# Side-chain changes in a nanobody designed against a yippee-like protein

The target was a yippee-like protein from the grass family (Poaceae), possibly a single domain of it. The site combined short helices, strands and loops bearing acidic, basic and hydrophobic side chains.

Target sequence: MGRLFLVTLPPTGDIIYRCKHCDTHLAYATDIISKTFRCKHGKAYLFDNIVNVNVGDKDDRMMTTGLHTVCDIFCVACGSILGWKYLAAFDKSQKYKEGKFILER

Starting nanobody (VHH): DVQLVESGGGLVQPGGSLRLSCAYSGSIFGNYLVDWYRQAPGKERELVAGILRRPSRRADSTNYADSVKGRFTISRDSAKNTVYLQMNSLKPEDTAVYYCNARDVSITDAPNYWGQGTQVTVSS

Structure prediction before any mutation:
Amino acid sequence: MGRLFLVTLPPTGDIIYRCKHCDTHLAYATDIISKTFRCKHGKAYLFDNIVNVNVGDKDDRMMTTGLHTVCDIFCVACGSILGWKYLAAFDKSQKYKEGKFILER
Amino acid sequence: DVQLVESGGGLVQPGGSLRLSCAYSGSIFGNYLVDWYRQAPGKERELVAGILRRPSRRADSTNYADSVKGRFTISRDSAKNTVYLQMNSLKPEDTAVYYCNARDVSITDAPNYWGQGTQVTVSS
């Protein structure tokens, strides 16, 4: 197992989202594309970029907006599940999500 | 409301090029996704390319249908309120009516705005 390397997001005055269990930096609020997404537990936010996550195995998942291939994402420091990364969207109108990340609130 | 007007279509020989324009009114920057779709006679409308402004002044996020990757380029000129589709190495199977579409991806069930379409015909 390699050494754990954490990215620290510079404080720019922007709000930084952190893992709720270990406070590891995850993303700037200014990288939010949309706040209107949902997960099983409530609200979820679509981010352009995040840091300090491990990407899990591919999973084909039927969502309200159709079939997607996603990977769950986990905090690199504590292993908590954080949301998912979109790899592919079957519905043509949803392709803008590809390469983007969901963080569950 | 957002209004979209496509232009630049026409008749072109195989291997040729065209540049389509989607001129828009209003403020569609920020969270708006602008897509080009096309529809050939008897076929379903299909996504061709899309462009989304990335946060924090990063380069725009673009996506392409597999059938056009490497041949088509989507771009945006904010000063002219226009999104372009540069179509190179055109093939007869690219013949279709091309539509631009805009929607605010930050809003649940946001309205889709469509242009009137512009005909592209690739023929000898």

Numbering runs sequentially along each chain rather than by an antibody scheme. All structures and outcomes were computed, and none was measured.

## L33A and S106I

Binder L33, in CDR1, rested against target Y96, while S106, in CDR3, grazed target I33, S34 and T36. The variant carrying L33A and S106I was predicted to bind more loosely than the starting design. It could not be placed reliably on the target. Alanine may have left the tyrosine ring uncovered, or isoleucine may have crowded the loop.

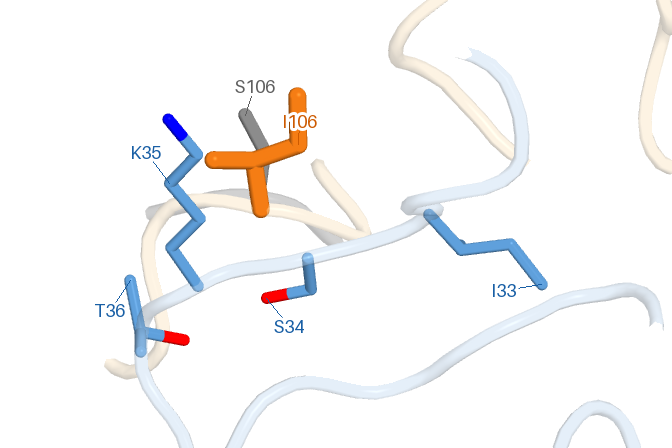
S106I near target I33, S34 and T36, overlaid on the earlier pose, with the old side chain gray, the new one orange and target residues blue. Each close-up shows one of several predicted models, with close polar atoms joined by dashes; the text counts only contacts that most of the models share.

## L33Y and R103S

L33Y replaced the same leucine, and R103S removed a CDR3 arginine hydrogen-bonded to the backbone of target S93. Introduced into the starting design, the pair produced a predicted loss in binding. No dependable pose emerged. Serine probably could not reach that backbone, and tyrosine may have been too bulky beside target Y96.

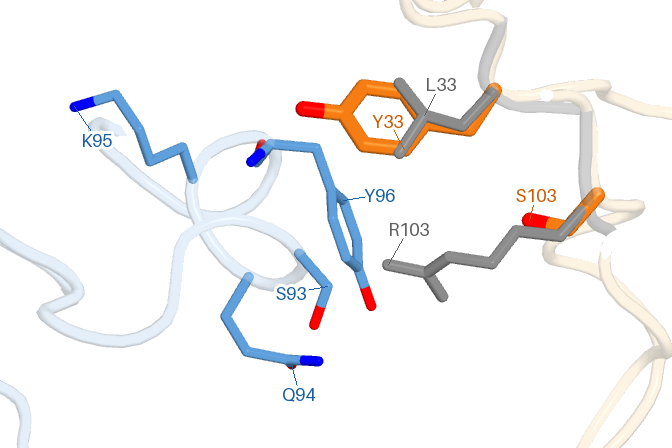
L33Y and R103S near target S93 and Y96, overlaid on the earlier pose.

## R58S and S106Y

Binder R58, in CDR2, formed salt bridges with target D31 and D48, and S106 lay at the edge of contact. With R58S and S106Y, the modelled variant was a worse binder than the starting design. Its position was uncertain. Losing the charge opposite the aspartates was a plausible cause, as was adding a large ring to CDR3.

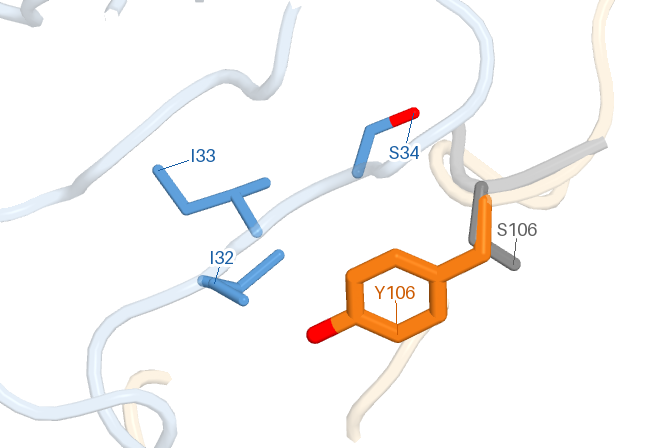
S106Y near target I32, I33 and S34, overlaid on the earlier pose.

## R58Y and T108F

R58Y removed the same salt-bridging arginine, and T108F replaced a CDR3 threonine that brushed target T36. On this prediction, the changes would make binding weaker. The arrangement of the complex was unresolved. Tyrosine cannot balance an acidic patch as arginine does, although the phenylalanine may also have contributed.

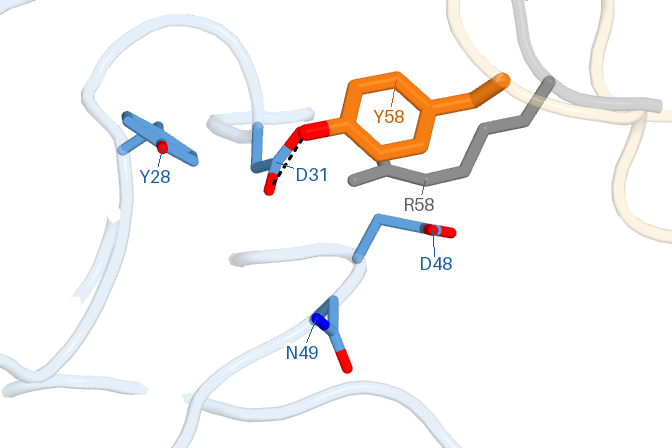
R58Y near target Y28, D31, D48 and N49.

## R54N and T108D

Binder R54, in CDR2, lay against target D48 and formed a salt bridge with it, while T108 only skimmed target T36. R54N with T108D was predicted to be looser than the starting design, which remained the best so far. No reliable pose was found. Both changes made the binder more negative, which may have suited the site's aspartates poorly.

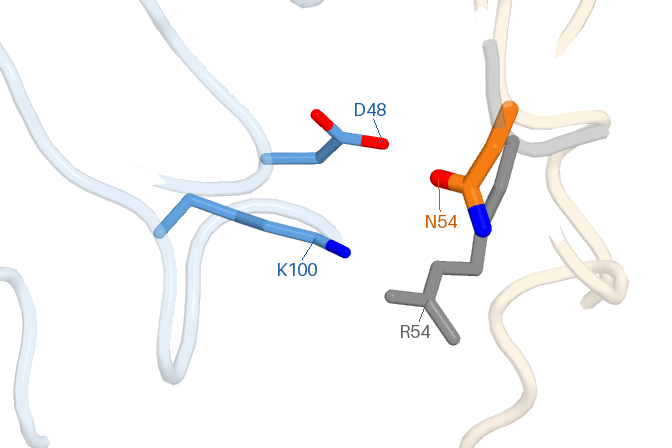
R54N near target D48 and K100.

## N31W

Binder N31, in CDR1, made only glancing contact with target I33. Introduced into the starting design, N31W produced a predicted gain in binding and was carried forward.

The tryptophan lay across target D31, I32, I33 and D48 and hydrogen-bonded to the backbone of I32. Its broad ring, which also carries an NH donor, probably filled space that asparagine had left open.

Other contacts shifted. Binder T108 gained a hydrogen bond to target T36, and R54 came near the like charge of target K100. Binder L52 and P55 lost their packing against target I33 and D31, respectively, and V105 lost a backbone hydrogen bond to target S34.

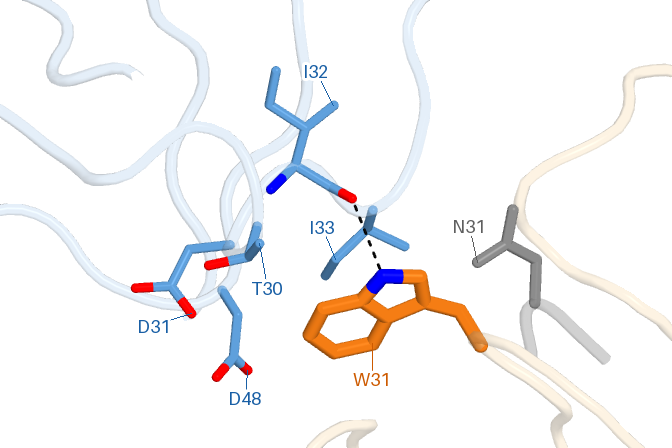
N31W near target T30, D31, I32, I33 and D48.

## R54A and R58L

Binder R54 and R58 both paired with target D48, and R58 also with D31. With R54A and R58L, the modelled variant was a much worse binder than the best design so far. It had no well-defined pose. Removing both charges probably left the acidic patch without a partner.

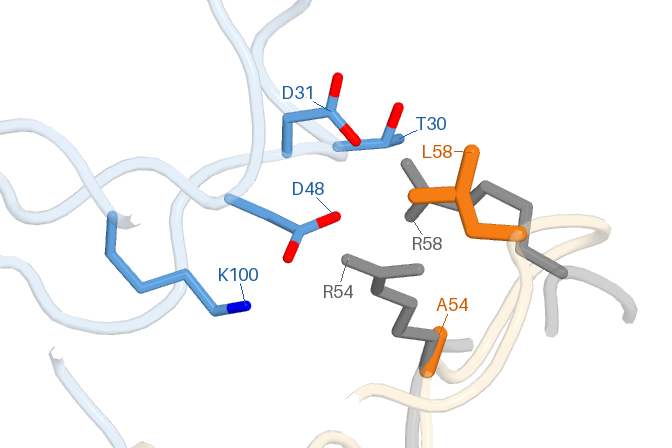
R54A and R58L near target D31, D48 and K100, overlaid on the earlier pose.

## L52Y and V105Y

Binder L52, in CDR2, now lightly touched target I33 and K100, and V105, in CDR3, sat against target Y96. On this prediction, L52Y with V105Y would make binding far weaker. The binder could not be positioned with confidence. Either ring may have needed more room than the aliphatic side chain it replaced.

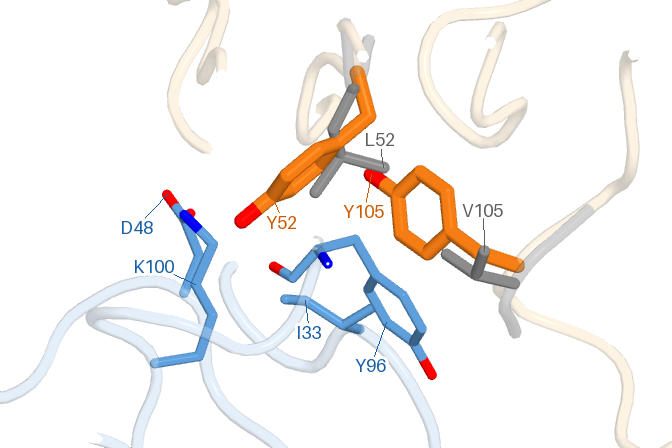
L52Y and V105Y near target I33, Y96 and K100, overlaid on the earlier pose.

## S106T

S106T added a methyl group to the binder serine that grazed target I33, S34 and T36. The variant was predicted to be far looser than the best design so far. Its pose was unreliable. The serine's faint contacts did not explain so large an effect, but branching close to the backbone may have disturbed CDR3.

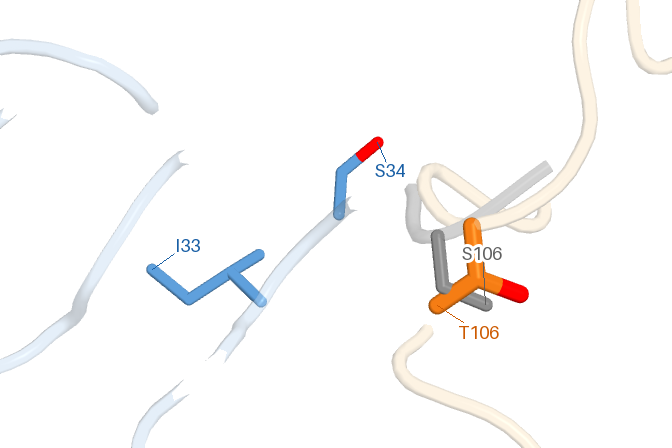
S106T near target I33 and S34.

## S106G

S106G removed that lightly touching side chain altogether. Introduced into the best design so far, it produced a large predicted loss in binding. Again, no trustworthy pose resulted. Crowding could not account for this, which suggested that serine helped to hold the loop's shape.

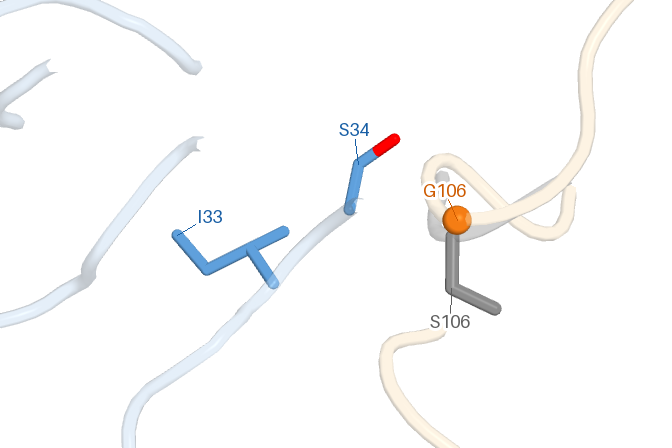
S106G near target I33 and S34.

## V105S and S106I

These changes replaced the binder valine against target Y96 and the neighboring serine near target I33, S34 and T36. The modelled variant was a much worse binder than the best design so far. Its placement was unclear. Serine offered the tyrosine less hydrophobic surface, but the sensitivity of position 106 could have been enough by itself.

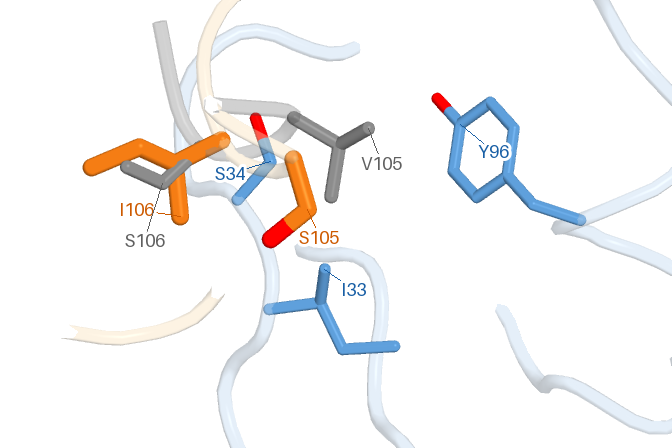
V105S and S106I near target I33, S34 and Y96, overlaid on the earlier pose.

## L33T and L52F

Binder L33 contacted target Y96, and L52 skimmed target I33 and K100. On this prediction, L33T with L52F would make binding far weaker. The complex took no definite form. A shorter, more polar threonine may have covered the tyrosine poorly, or phenylalanine may have been too large for its space.

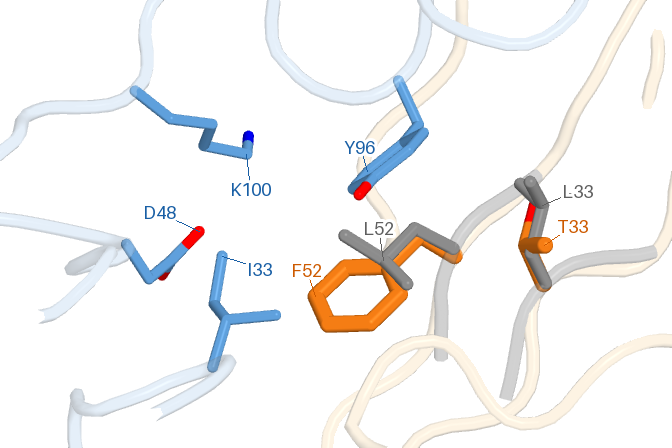
L33T and L52F near target I33, Y96 and K100, overlaid on the earlier pose.

## R58Y and V105Y

Tyrosines replaced the binder arginine paired with target D31 and D48 and the valine against target Y96. This variant was predicted to be much looser than the best design so far. No credible pose was obtained. Each change had appeared in an earlier unfavorable pair, so lost charge and added bulk both remained possible causes.

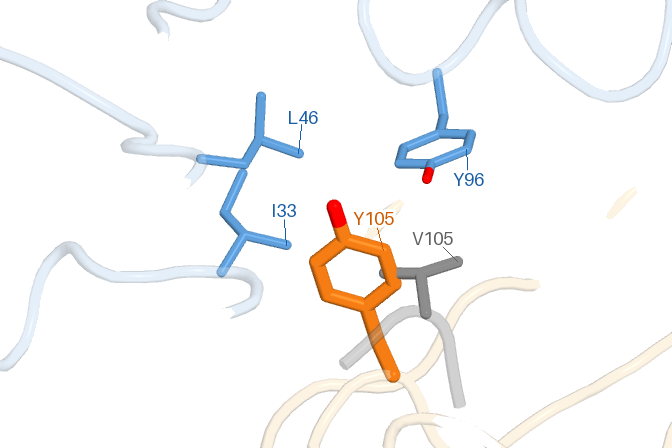
V105Y near target I33, L46 and Y96, overlaid on the earlier pose.

## R54S and R103G

Binder R54 paired with target D48 close to K100, and R103 hydrogen-bonded to the backbone of target S93. Introduced into the best design so far, R54S and R103G produced a predicted loss in binding. Neither new residue kept a steady contact, although binder R58 gained packing against target D31 and N49. That adjustment apparently did not make up for the combined changes.

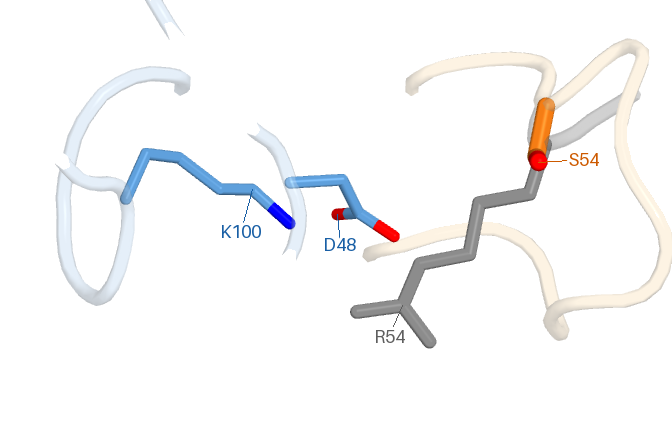
R54S near target D48 and K100.

## L33I and V105M

Binder L33 and V105 both lay against target Y96. With L33I and V105M, the modelled variant was a far worse binder than the best design so far. It could not be placed reliably. Both replacements were hydrophobic, suggesting that shape also mattered for at least one of these positions.

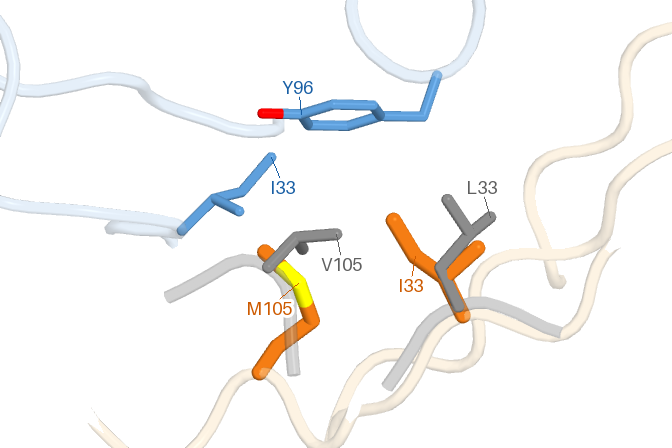
L33I and V105M near target I33 and Y96, overlaid on the earlier pose.

## S106A

S106A removed only the hydroxyl of the binder serine beside target I33, S34 and T36. On this prediction, it would make binding much weaker. The pose was again uncertain. Taken with the threonine and glycine variants, this suggested a need for both a hydroxyl and a small, unbranched side chain, although the contacts did not show why.

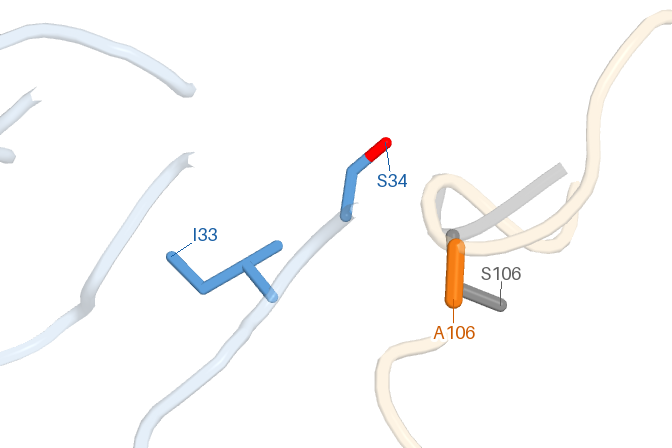
S106A near target I33 and S34.

## F29S and T108K

Binder F29, in CDR1, had no lasting target contact, and T108 hydrogen-bonded to target T36. F29S with T108K was predicted to be tighter than the best design so far, and both changes were kept alongside N31W.

S29 also stayed clear of the target, while K108 lay against T36 without the hydrogen bond. Lysine's long chain may have supplied useful packing, or serine may have altered CDR1 indirectly. Their contributions could not be separated.

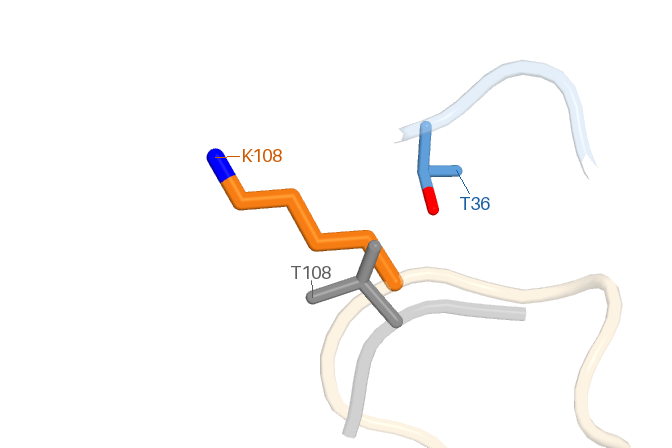
T108K near target T36.

## R54K and S106N

Binder R54 still paired with target D48 near K100, and S106 still brushed target I33, S34 and T36. Introduced into the best design so far, R54K and S106N produced a large predicted loss in binding.

K54 kept the salt bridge but not the packing, and N106 hydrogen-bonded to the backbone of target K35. Binder L52 and R58 gained packing against target I33 and D31, respectively, and V105 regained its backbone hydrogen bond to target S34. These contacts did not explain the loss, although it matched the other replacements of S106.

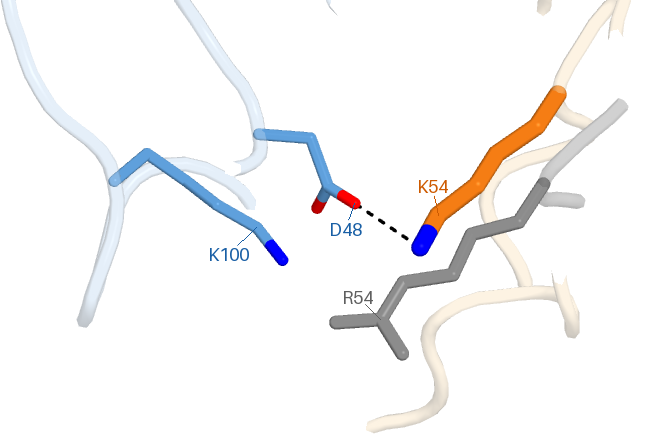
R54K near target D48 and K100.

## R53F and R54S

Binder R53, in CDR2, had no persistent target contact, while R54 lay between an attraction to target D48 and the like charge of target K100. With R53F and R54S, the modelled variant was a better binder than the best design so far, and both changes were kept.

Neither new residue contacted the target steadily, but binder R58 gained packing against target D31 and N49, as in the earlier R54S variant. Relief of repulsion and a better-seated R58 may have helped, though F53 could also have acted indirectly. The R54 salt bridge thus appeared dispensable here, pointing to R103G as the likelier liability in that earlier pair.

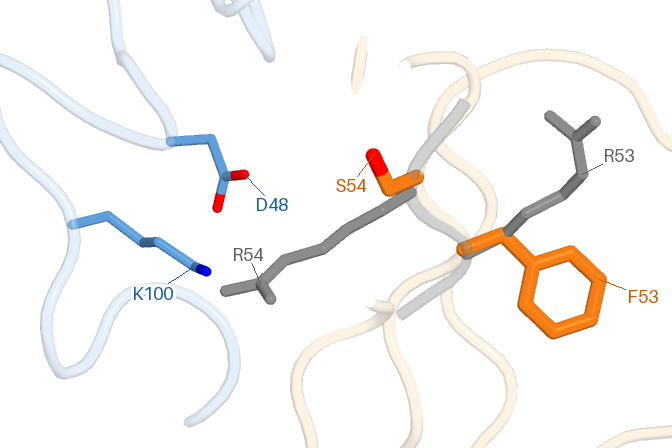
R53F and R54S, with target D48 and K100 drawn.

## The resulting design

The best design overall carried F29S, N31W, R53F, R54S and T108K. It was predicted to bind far better than the starting nanobody, with moderate confidence in the modelled interface.

Final sequence: DVQLVESGGGLVQPGGSLRLSCAYSGSISGWYLVDWYRQAPGKERELVAGILFSPSRRADSTNYADSVKGRFTISRDSAKNTVYLQMNSLKPEDTAVYYCNARDVSIKDAPNYWGQGTQVTVSS

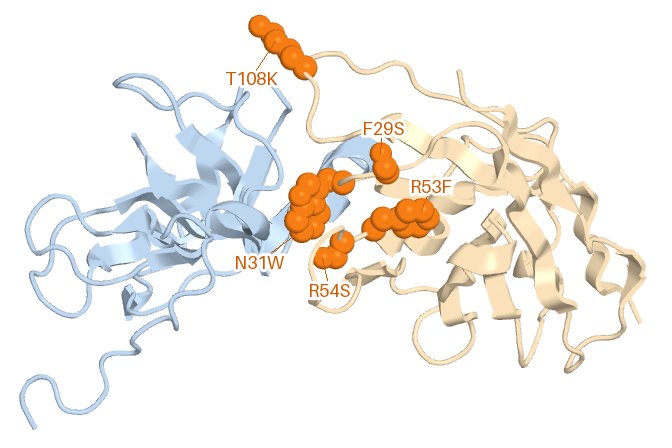
The whole final complex, with the target pale blue, the binder pale orange and side chains that differ from the start shown as orange spheres.

## What the predictions favor

The predictions favored tryptophan at binder position 31, covering target D31, I32, I33 and D48 and hydrogen-bonding to the I32 backbone. This was the only gain traced to a single change. They also favored arginine at binder position 58, paired with target D31 and resting against N49, whereas position 54 did not need a positive charge in the final design.

On the target's helical segment, the favored arrangement had binder L33 and V105 against Y96 and binder R103 reaching the S93 backbone. The framework added support: binder Y37, R45 and L47 met target K92, L47 also met K95, and S61 hydrogen-bonded to target K100. Lysine at binder position 108 was compatible with target T36.

The clearest change to avoid was replacement of binder S106, despite its slight contact. The predictions also disfavored reshaping L33 or V105, placing an aromatic ring at 52, and removing R58 or R103, although those changes were only tested in pairs.